# A helical minibinder against ClpS

The binder covers a patch formed by two helices and the short loop between them on the ATP-dependent Clp protease adapter protein ClpS, from a Deltaproteobacteria bacterium. The surface mixes nonpolar side chains with threonines, histidines and a glutamate.

Target sequence: MQMASGGKKDNNRRDGERKEGIGVLEREKVNTKRPKLYRVILHNDDYTTQEFVTHVLVLFFHKSPTEAAHLMLQAHMTGIATIGVYTKDIAESKVNKVMDYARENEHPLLLSMEPDE

Starting binder, 75 residues: MSFMEEEFEKLKEMFERAKEIYEEKPKNPNLKLRFQIAKLLYEEAKEKIENGKDAETAIEIAKLFIIAFKKSALQ

Here is the predicted structure of the unmutated complex.
Amino acid sequence: MQMASGGKKDNNRRDGERKEGIGVLEREKVNTKRPKLYRVILHNDDYTTQEFVTHVLVLFFHKSPTEAAHLMLQAHMTGIATIGVYTKDIAESKVNKVMDYARENEHPLLLSMEPDE
Amino acid sequence: MSFMEEEFEKLKEMFERAKEIYEEKPKNPNLKLRFQIAKLLYEEAKEKIENGKDAETAIEIAKLFIIAFKKSALQ
């Protein structure tokens, strides 16, 4: 009798850090479909300062200072600007984190996200 | 001196004056952020000039933010 099932997995090795979801249900996996992408939209408003918007674009979206200022000016002139394109979870995380940061600094900055079709 | 280098020298003079103003004024959070952003834009324009890159947009935008800073600081 061979015990060499090379697939013997040591689940305890990972319990100390994170639970692995319900692995036996990955039958539906699959999907492997490519993730849908979402664009994150900057909205102009009359109260958030231009410097704060530029600061946020550099800090949270990793834009160069010039690119950040250009996006801010575009939103100022046309009402909106697309900041970037991300997977849904990343876009949601960035939108929520940035708007929370803006509220902590007393700015009513509005970001939104929509499918990038 | 090329046209772009001449425009950068003008920007540099504007920034050095803004820096002098900033150092002499009482600081509040708004004035600090305005100067910080103007400085970041100036430094990017400087880096582009030093690396032989097209700096025209960076210079123009830095001038705008330096002007906005000086207006805020002088009132």

The binder's second and third helices face the target. Every structure here, and every gain, loss or tie in binding, comes from computation rather than measurement. Each variant is built on the current lead, the best design up to that point, and compared with it. Mutations always refer to the binder.

## L40E+L41S+E44D

In binder helix 2, Leu40 and Leu41 rest against target Pro65, while Glu44 hydrogen-bonds to target Ser64 and Thr66. The triple variant is predicted to bind far worse, with no reliable placement on ClpS. Making both leucines polar probably strips the proline of its nonpolar cover, though the three effects cannot be separated here.

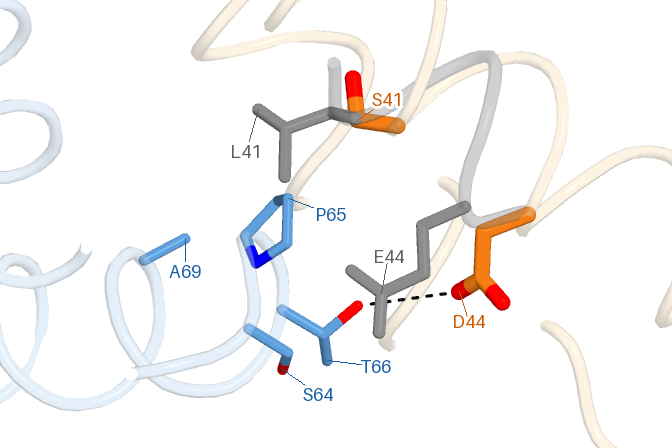
E44D and L41S beside target Ser64, Pro65, Thr66 and Ala69, with old side chains gray, new ones orange and target residues blue. Here and below, any dashes link polar atoms that lie close in one sampled model; the description keeps to bonds found in a majority of the models.

## L41M+A68E

Binder Leu41 contacts target Pro65, and Ala68, in helix 3, only grazes target Glu51. Predicted binding is much worse, and the complex is poorly defined. A new carboxylate could repel Glu51, or the flexible methionine could fit less snugly than leucine.

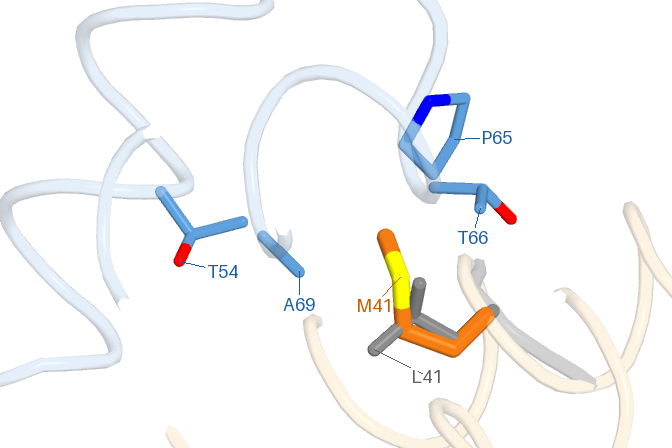
L41M overlaid on the earlier design's pose, near target Thr54, Pro65, Thr66 and Ala69.

## E44D

Binder Glu44 hydrogen-bonds to target Ser64 and to both the side chain and backbone of Thr66. Shortened by one methylene, it gives a variant that is predicted to bind better and becomes the current lead.

Asp44 keeps a hydrogen bond to Thr66 and lies against Pro65, giving up the Ser64 and backbone bonds. Binder Leu41 now reaches target Ala69, and binder Ala58 meets Thr66. The shorter acid seems to let both helices settle closer. It also points to the leucine mutations as the trouble in L40E+L41S+E44D.

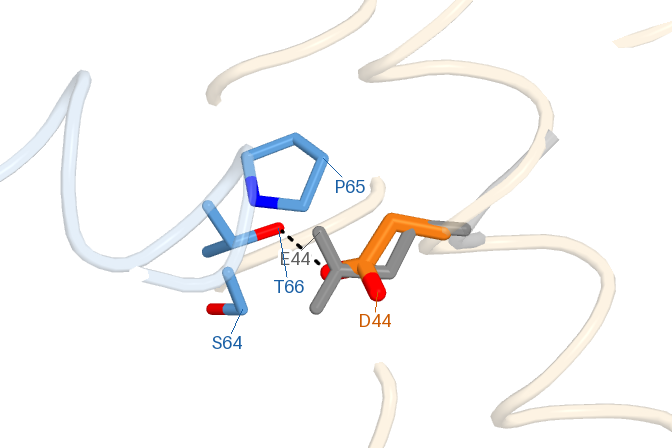
E44D next to target Ser64, Pro65 and Thr66.

## Q36N

Gln36, in binder helix 2, has no persistent contact with ClpS. With asparagine there, the design is predicted to bind far worse. Asn36 makes no lasting contact either, so the contacts do not explain the loss. Asparagine's lower helix propensity is one possibility.

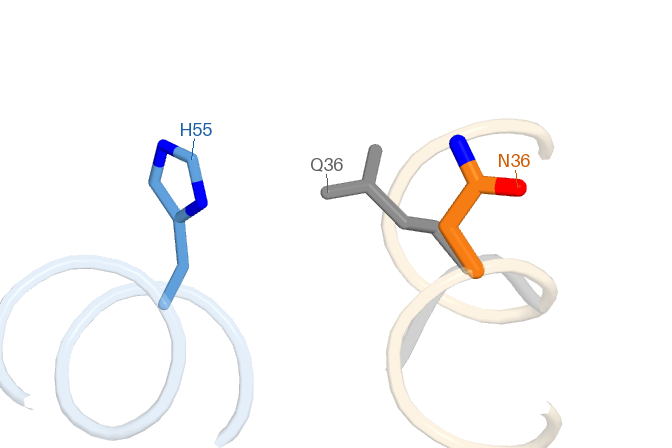
Q36N with target His55.

## I37H+A58I+A68G

Binder Ile37 sits against target Glu51, Thr54 and His55, Ala58 touches target Thr66, and Ala68 brushes Glu51. Together these mutations make predicted binding much worse and leave the binder's position uncertain. Each is a plausible cause: histidine puts a polar ring in a packed site, isoleucine adds bulk against Thr66, and glycine tends to loosen a helix.

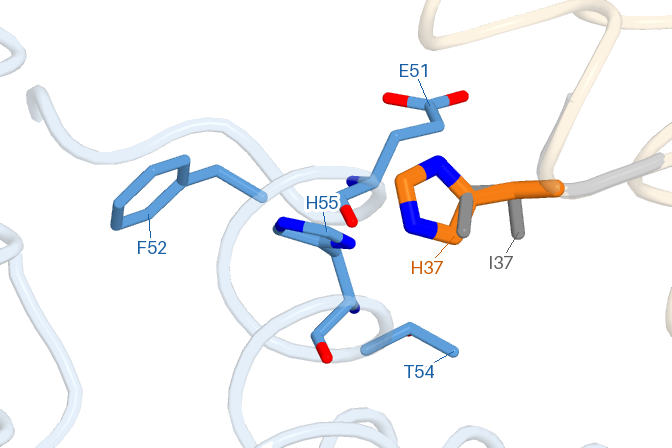
I37H superimposed on the earlier pose, among target Glu51, Phe52, Thr54 and His55.

## L40F+F65P

Binder Leu40 covers target Pro65, while binder Phe65 spans target Glu51, Ala69 and Met72. This pair is predicted to bind far worse, and no credible complex emerges. Proline removes a broad aromatic surface and probably distorts helix 3, which leaves the effect of Phe40 unknown.

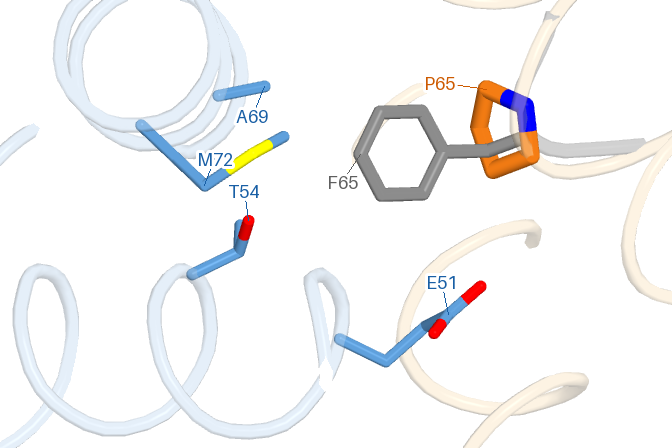
F65P overlaid on the earlier pose, facing target Glu51, Thr54, Ala69 and Met72.

## L33F+F65M

Leu33, in binder helix 2, nestles against target Glu51, Phe52 and His55, and binder Phe65 touches Glu51 from helix 3, along with target Ala69 and Met72. The prediction is for much worse binding, without a well-defined orientation. Both sites stay hydrophobic, so shape is the likely issue: a ring may crowd position 33, or methionine may fail to replace the flat face at 65.

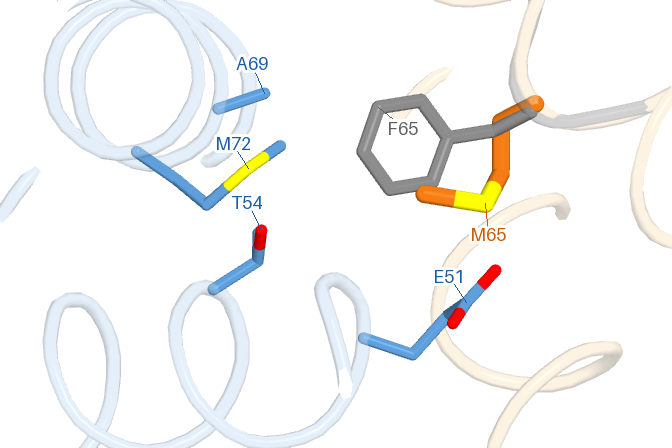
F65M placed on the earlier pose, with target Glu51, Thr54, Ala69 and Met72.

## L41I+K48H

In the current lead, binder Leu41 bridges target Pro65 and Ala69, and Lys48 only skims target Thr66. The variant is predicted to bind far worse and does not dock convincingly. Isoleucine branches nearer the backbone and may miss leucine's fit, but the replacement of Lys48 could matter too.

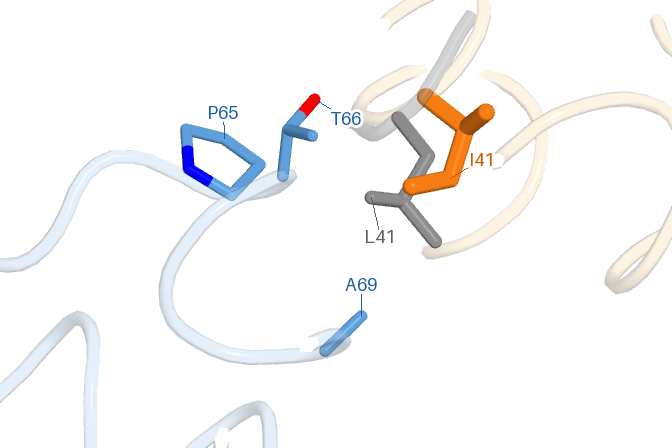
L41I superimposed on the earlier pose, near target Pro65, Thr66 and Ala69.

## K70T

Lys70, in binder helix 3, makes no lasting contact with the target. Predicted binding is essentially unchanged, and the mutation is not kept. Thr70 also stays clear of ClpS, which probably explains the tolerance.

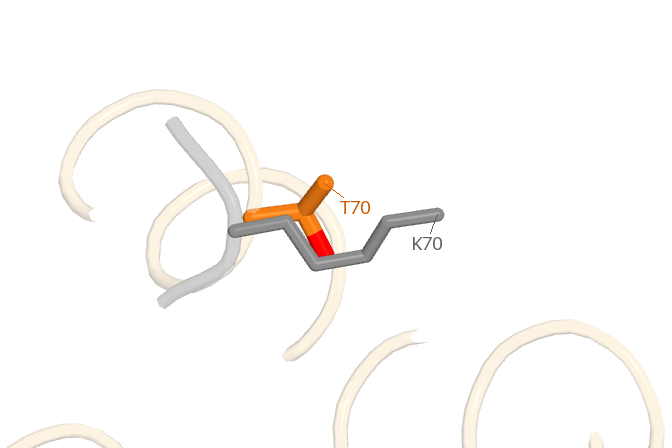
K70T, with no target residue close enough to draw.

## L40Y

This mutation replaces binder Leu40, which leans on target Pro65. On its own, it is predicted to make the design bind far worse, with no dependable docking position. The space beside the proline appears poorly suited to a large, hydroxyl-bearing ring.

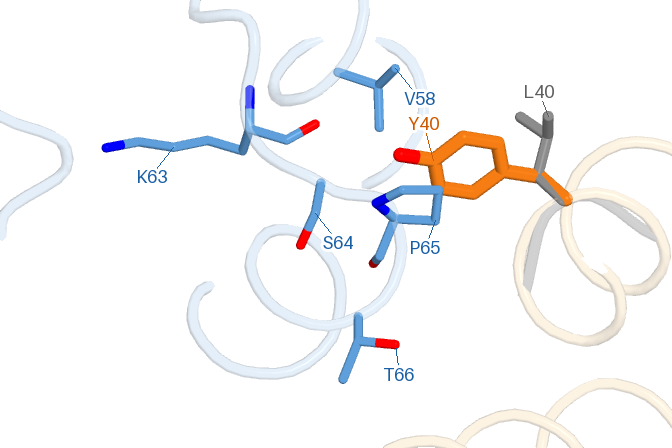
L40Y overlaid on the earlier pose, beside target Val58, Lys63, Ser64, Pro65 and Thr66.

## L41F+A58M

Binder Leu41 lies on target Pro65 and Ala69, and binder Ala58 on Thr66 between them. Enlarging both makes predicted binding much worse, and the interface cannot be modelled reliably. The extra volume may hold the binder off this stretch of target helix, though either mutation could be responsible.

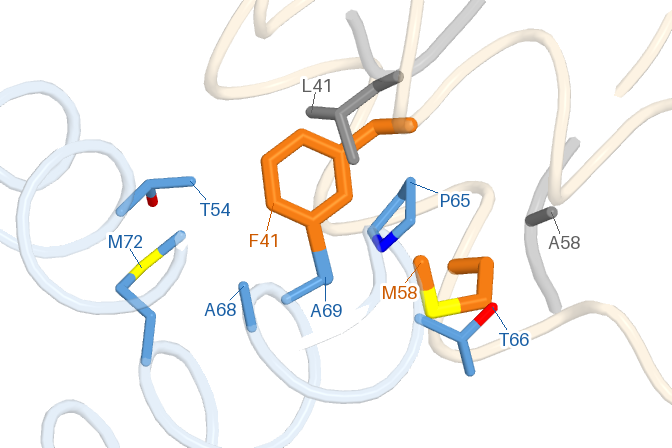
L41F and A58M with target Thr54, Pro65, Thr66, Ala68, Ala69 and Met72.

## L33F+L40Q

Binder Leu33 contacts target Glu51, Phe52 and His55, and Leu40 contacts target Pro65. The result is predicted to bind far worse and has no settled placement. Glutamine is a poor chemical partner for proline's hydrocarbon ring. Phe33 also appears in L33F+F65M, which makes it suspect without isolating its effect.

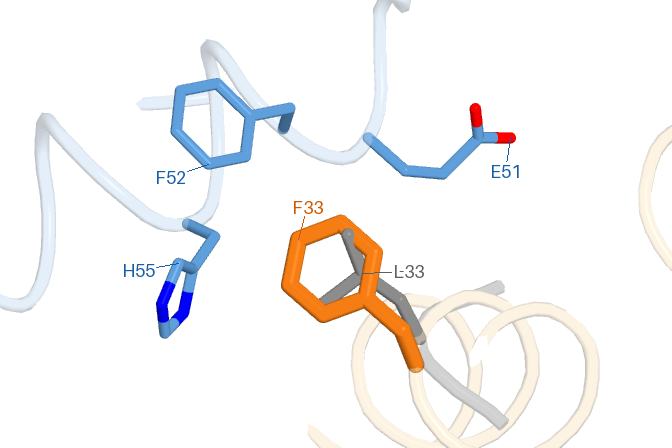
L33F placed on the earlier pose, by target Glu51, Phe52 and His55.

## I37V+T57L

Binder Ile37 touches target Glu51, Thr54 and His55, while Thr57, in helix 3, makes only glancing contact with target Thr66. This variant is predicted to bind better, and both mutations pass into the current lead.

Val37 keeps Glu51 and Thr54 but lets go of His55. Leu57 reaches across target Thr66 and His70, and binder Asp44 regains the hydrogen bond to the Thr66 backbone. Leucine's added surface and greater helix propensity are attractive explanations, but the smaller valine may also help the binder seat.

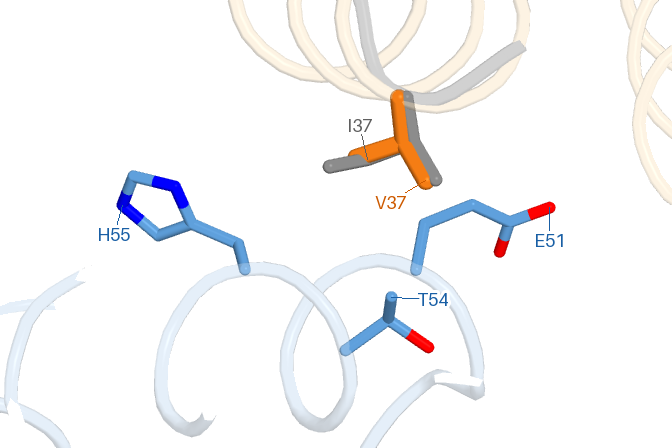
I37V against target Glu51, Thr54 and His55.

## K10T+I67E

Neither Lys10, in binder helix 1, nor Ile67, in helix 3, regularly touches ClpS. The pair is predicted to bind about as well as the current lead, which stays in place. Thr10 and Glu67 remain off the interface, so the shift in charge apparently matters little there.

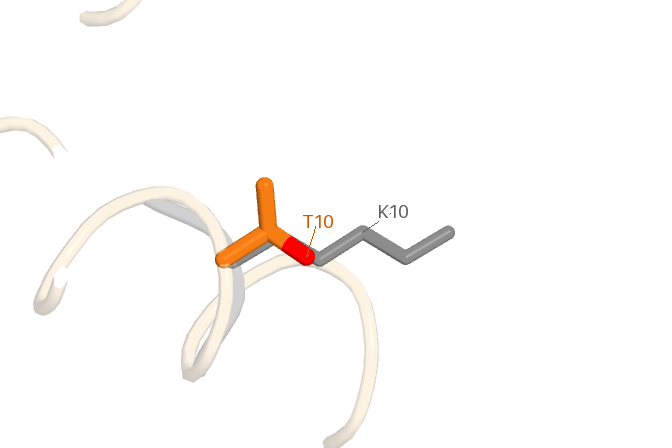
K10T, too far from the target for any of its residues to be drawn.

## V37R+L64I

Binder Val37 rests on target Glu51 and Thr54, whereas Leu64, in helix 3, has no consistent target contact. Predicted binding becomes far worse, and the binder's placement is unresolved. Arginine might in principle pair with Glu51, but it is probably too long for a site that suits valine and isoleucine. Ile64 could also disturb the binder's own packing.

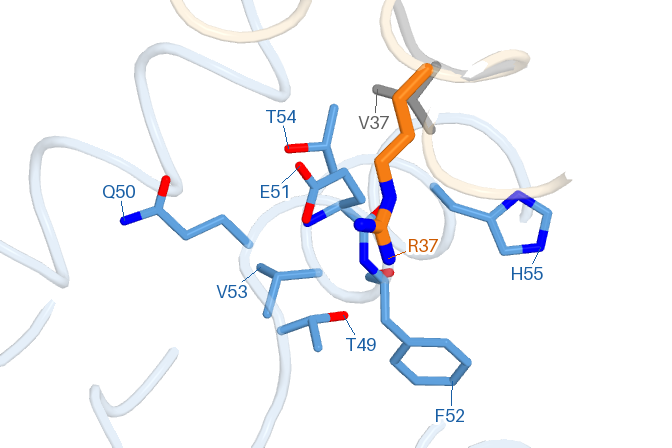
V37R superimposed on the earlier pose, with target residues Thr49 through His55.

## N28T

Asn28 lies in a binder loop, with no sustained target contact. Threonine makes no appreciable difference to predicted binding and is not carried forward. It gains no contact either, consistent with a loop position outside the interface.

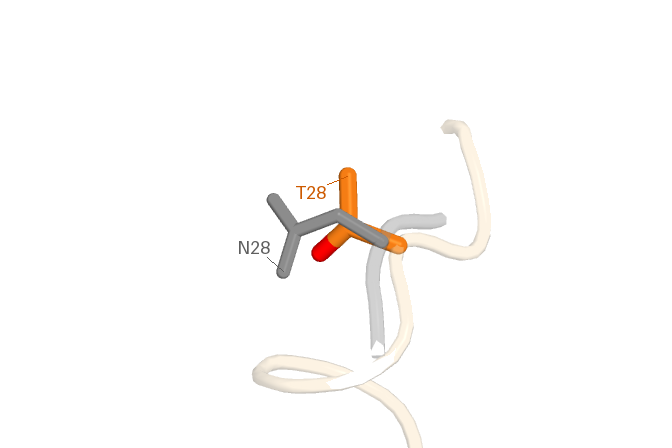
N28T, with no target residue within drawing range.

## E6K+R34K+L40A

Glu6, in binder helix 1, does not engage the target, Arg34 forms a salt bridge with target Glu51, and Leu40 touches target Pro65. The combination is predicted to bind better and becomes the current lead.

Lys34 preserves the salt bridge, Ala40 still contacts Pro65, and Lys6 stays off the interface. Binder Leu33 lies against Glu51, and binder Gln36 now hydrogen-bonds to target His55. A smaller residue at 40 may let helix 2 approach more closely, although no mutation can be credited alone. The new bond also hints that Q36N cost useful reach.

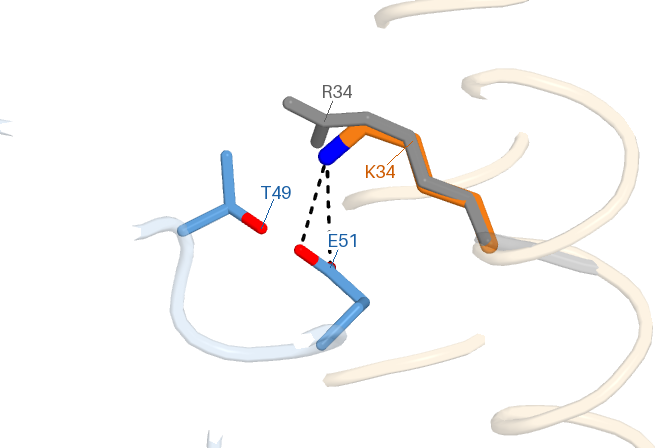
R34K near target Thr49 and Glu51.

## A40L+L41F+F65Y

Binder Ala40 and Leu41 share target Pro65, Leu41 also touches target Ala69, and binder Phe65 contacts target Glu51, Ala69 and Met72. The variant is predicted to bind much worse, with no trustworthy arrangement of the complex. Leucine at 40 is accommodated in earlier leads, so crowding by Phe41 or burial of the Tyr65 hydroxyl seems the likelier cause.

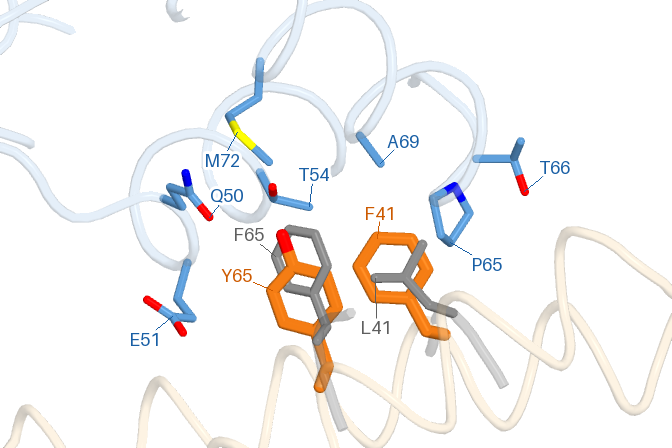
F65Y and L41F among target Gln50, Glu51, Thr54, Pro65, Thr66, Ala69 and Met72.

## L57A+A58P

Binder Leu57 covers target Thr66 and His70, and its neighbor Ala58 touches Thr66. With both replaced, the design is predicted to bind worse, and the current lead stands.

Ala57 hardly reaches either target residue, while Pro58 keeps the Thr66 contact. Binder Leu41 also loses target Ala69, and binder Ile61 loses target Leu73. These wider losses suggest a shift in how the binder sits, whether from the missing leucine or from proline's effect on helix 3.

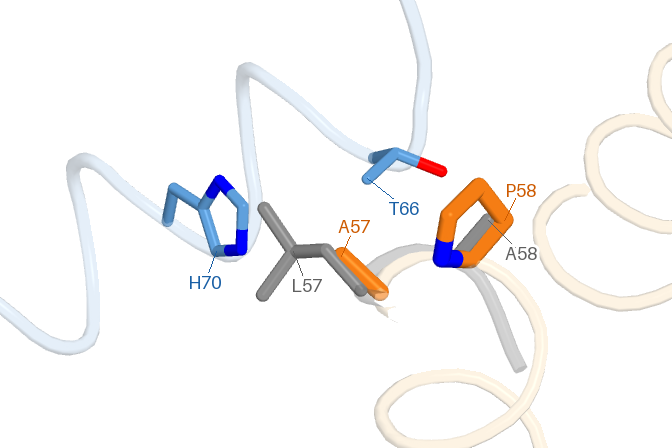
L57A and A58P beside target Thr66 and His70.

## The resulting design

The best design overall is the one reached with E6K+R34K+L40A, which also carries E44D and I37V+T57L. It is predicted to bind far better than the starting binder, and its interface is modelled with confidence.

Its sequence: MSFMEKEFEKLKEMFERAKEIYEEKPKNPNLKLKFQVAKALYEDAKEKIENGKDAELAIEIAKLFIIAFKKSALQ

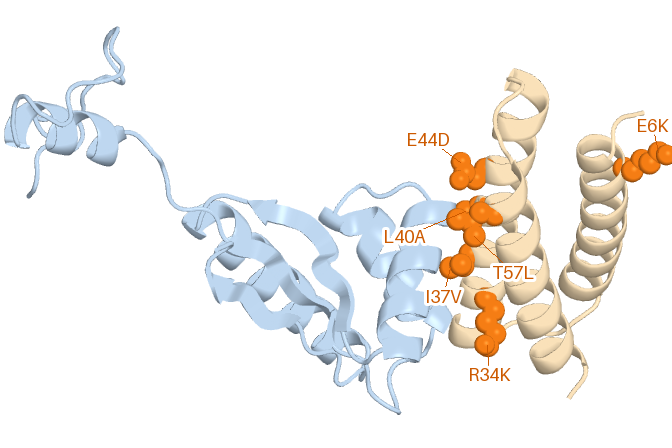
The whole complex, with the target pale blue, the binder pale orange and side chains that differ from the start as orange spheres.

## What ClpS wants from a binder

Around target Glu51, Phe52, Thr54 and His55, the predictions favor aliphatic side chains with polar partners alongside. That means leucine at binder position 33, a compact valine or isoleucine at 37, lysine or arginine at 34 to pair with Glu51, and glutamine at 36 to reach His55.

At target Pro65 and Thr66, they favor a close fit: alanine at binder positions 40 and 58, leucine at 41, and aspartate rather than glutamate at 44 to hydrogen-bond with Thr66. Farther along that target helix, nonpolar cover comes from binder Leu57 on Thr66 and His70, Ile61 on Ala69, His70 and Leu73, and Phe65 on Ala69 and Met72 as well as Glu51. Ile61 is never varied, so its role rests on its contacts alone.

The predictions argue most directly against tyrosine at binder position 40 and asparagine at 36. From combined mutations, and so less certainly, they also disfavor replacing Leu33, Leu41 or Phe65, putting bulky or polar residues at 37 or 40, enlarging Ala58, and introducing proline or glycine into helix 3. The substitutions tried at binder positions 10, 28, 67 and 70 leave predicted binding about the same.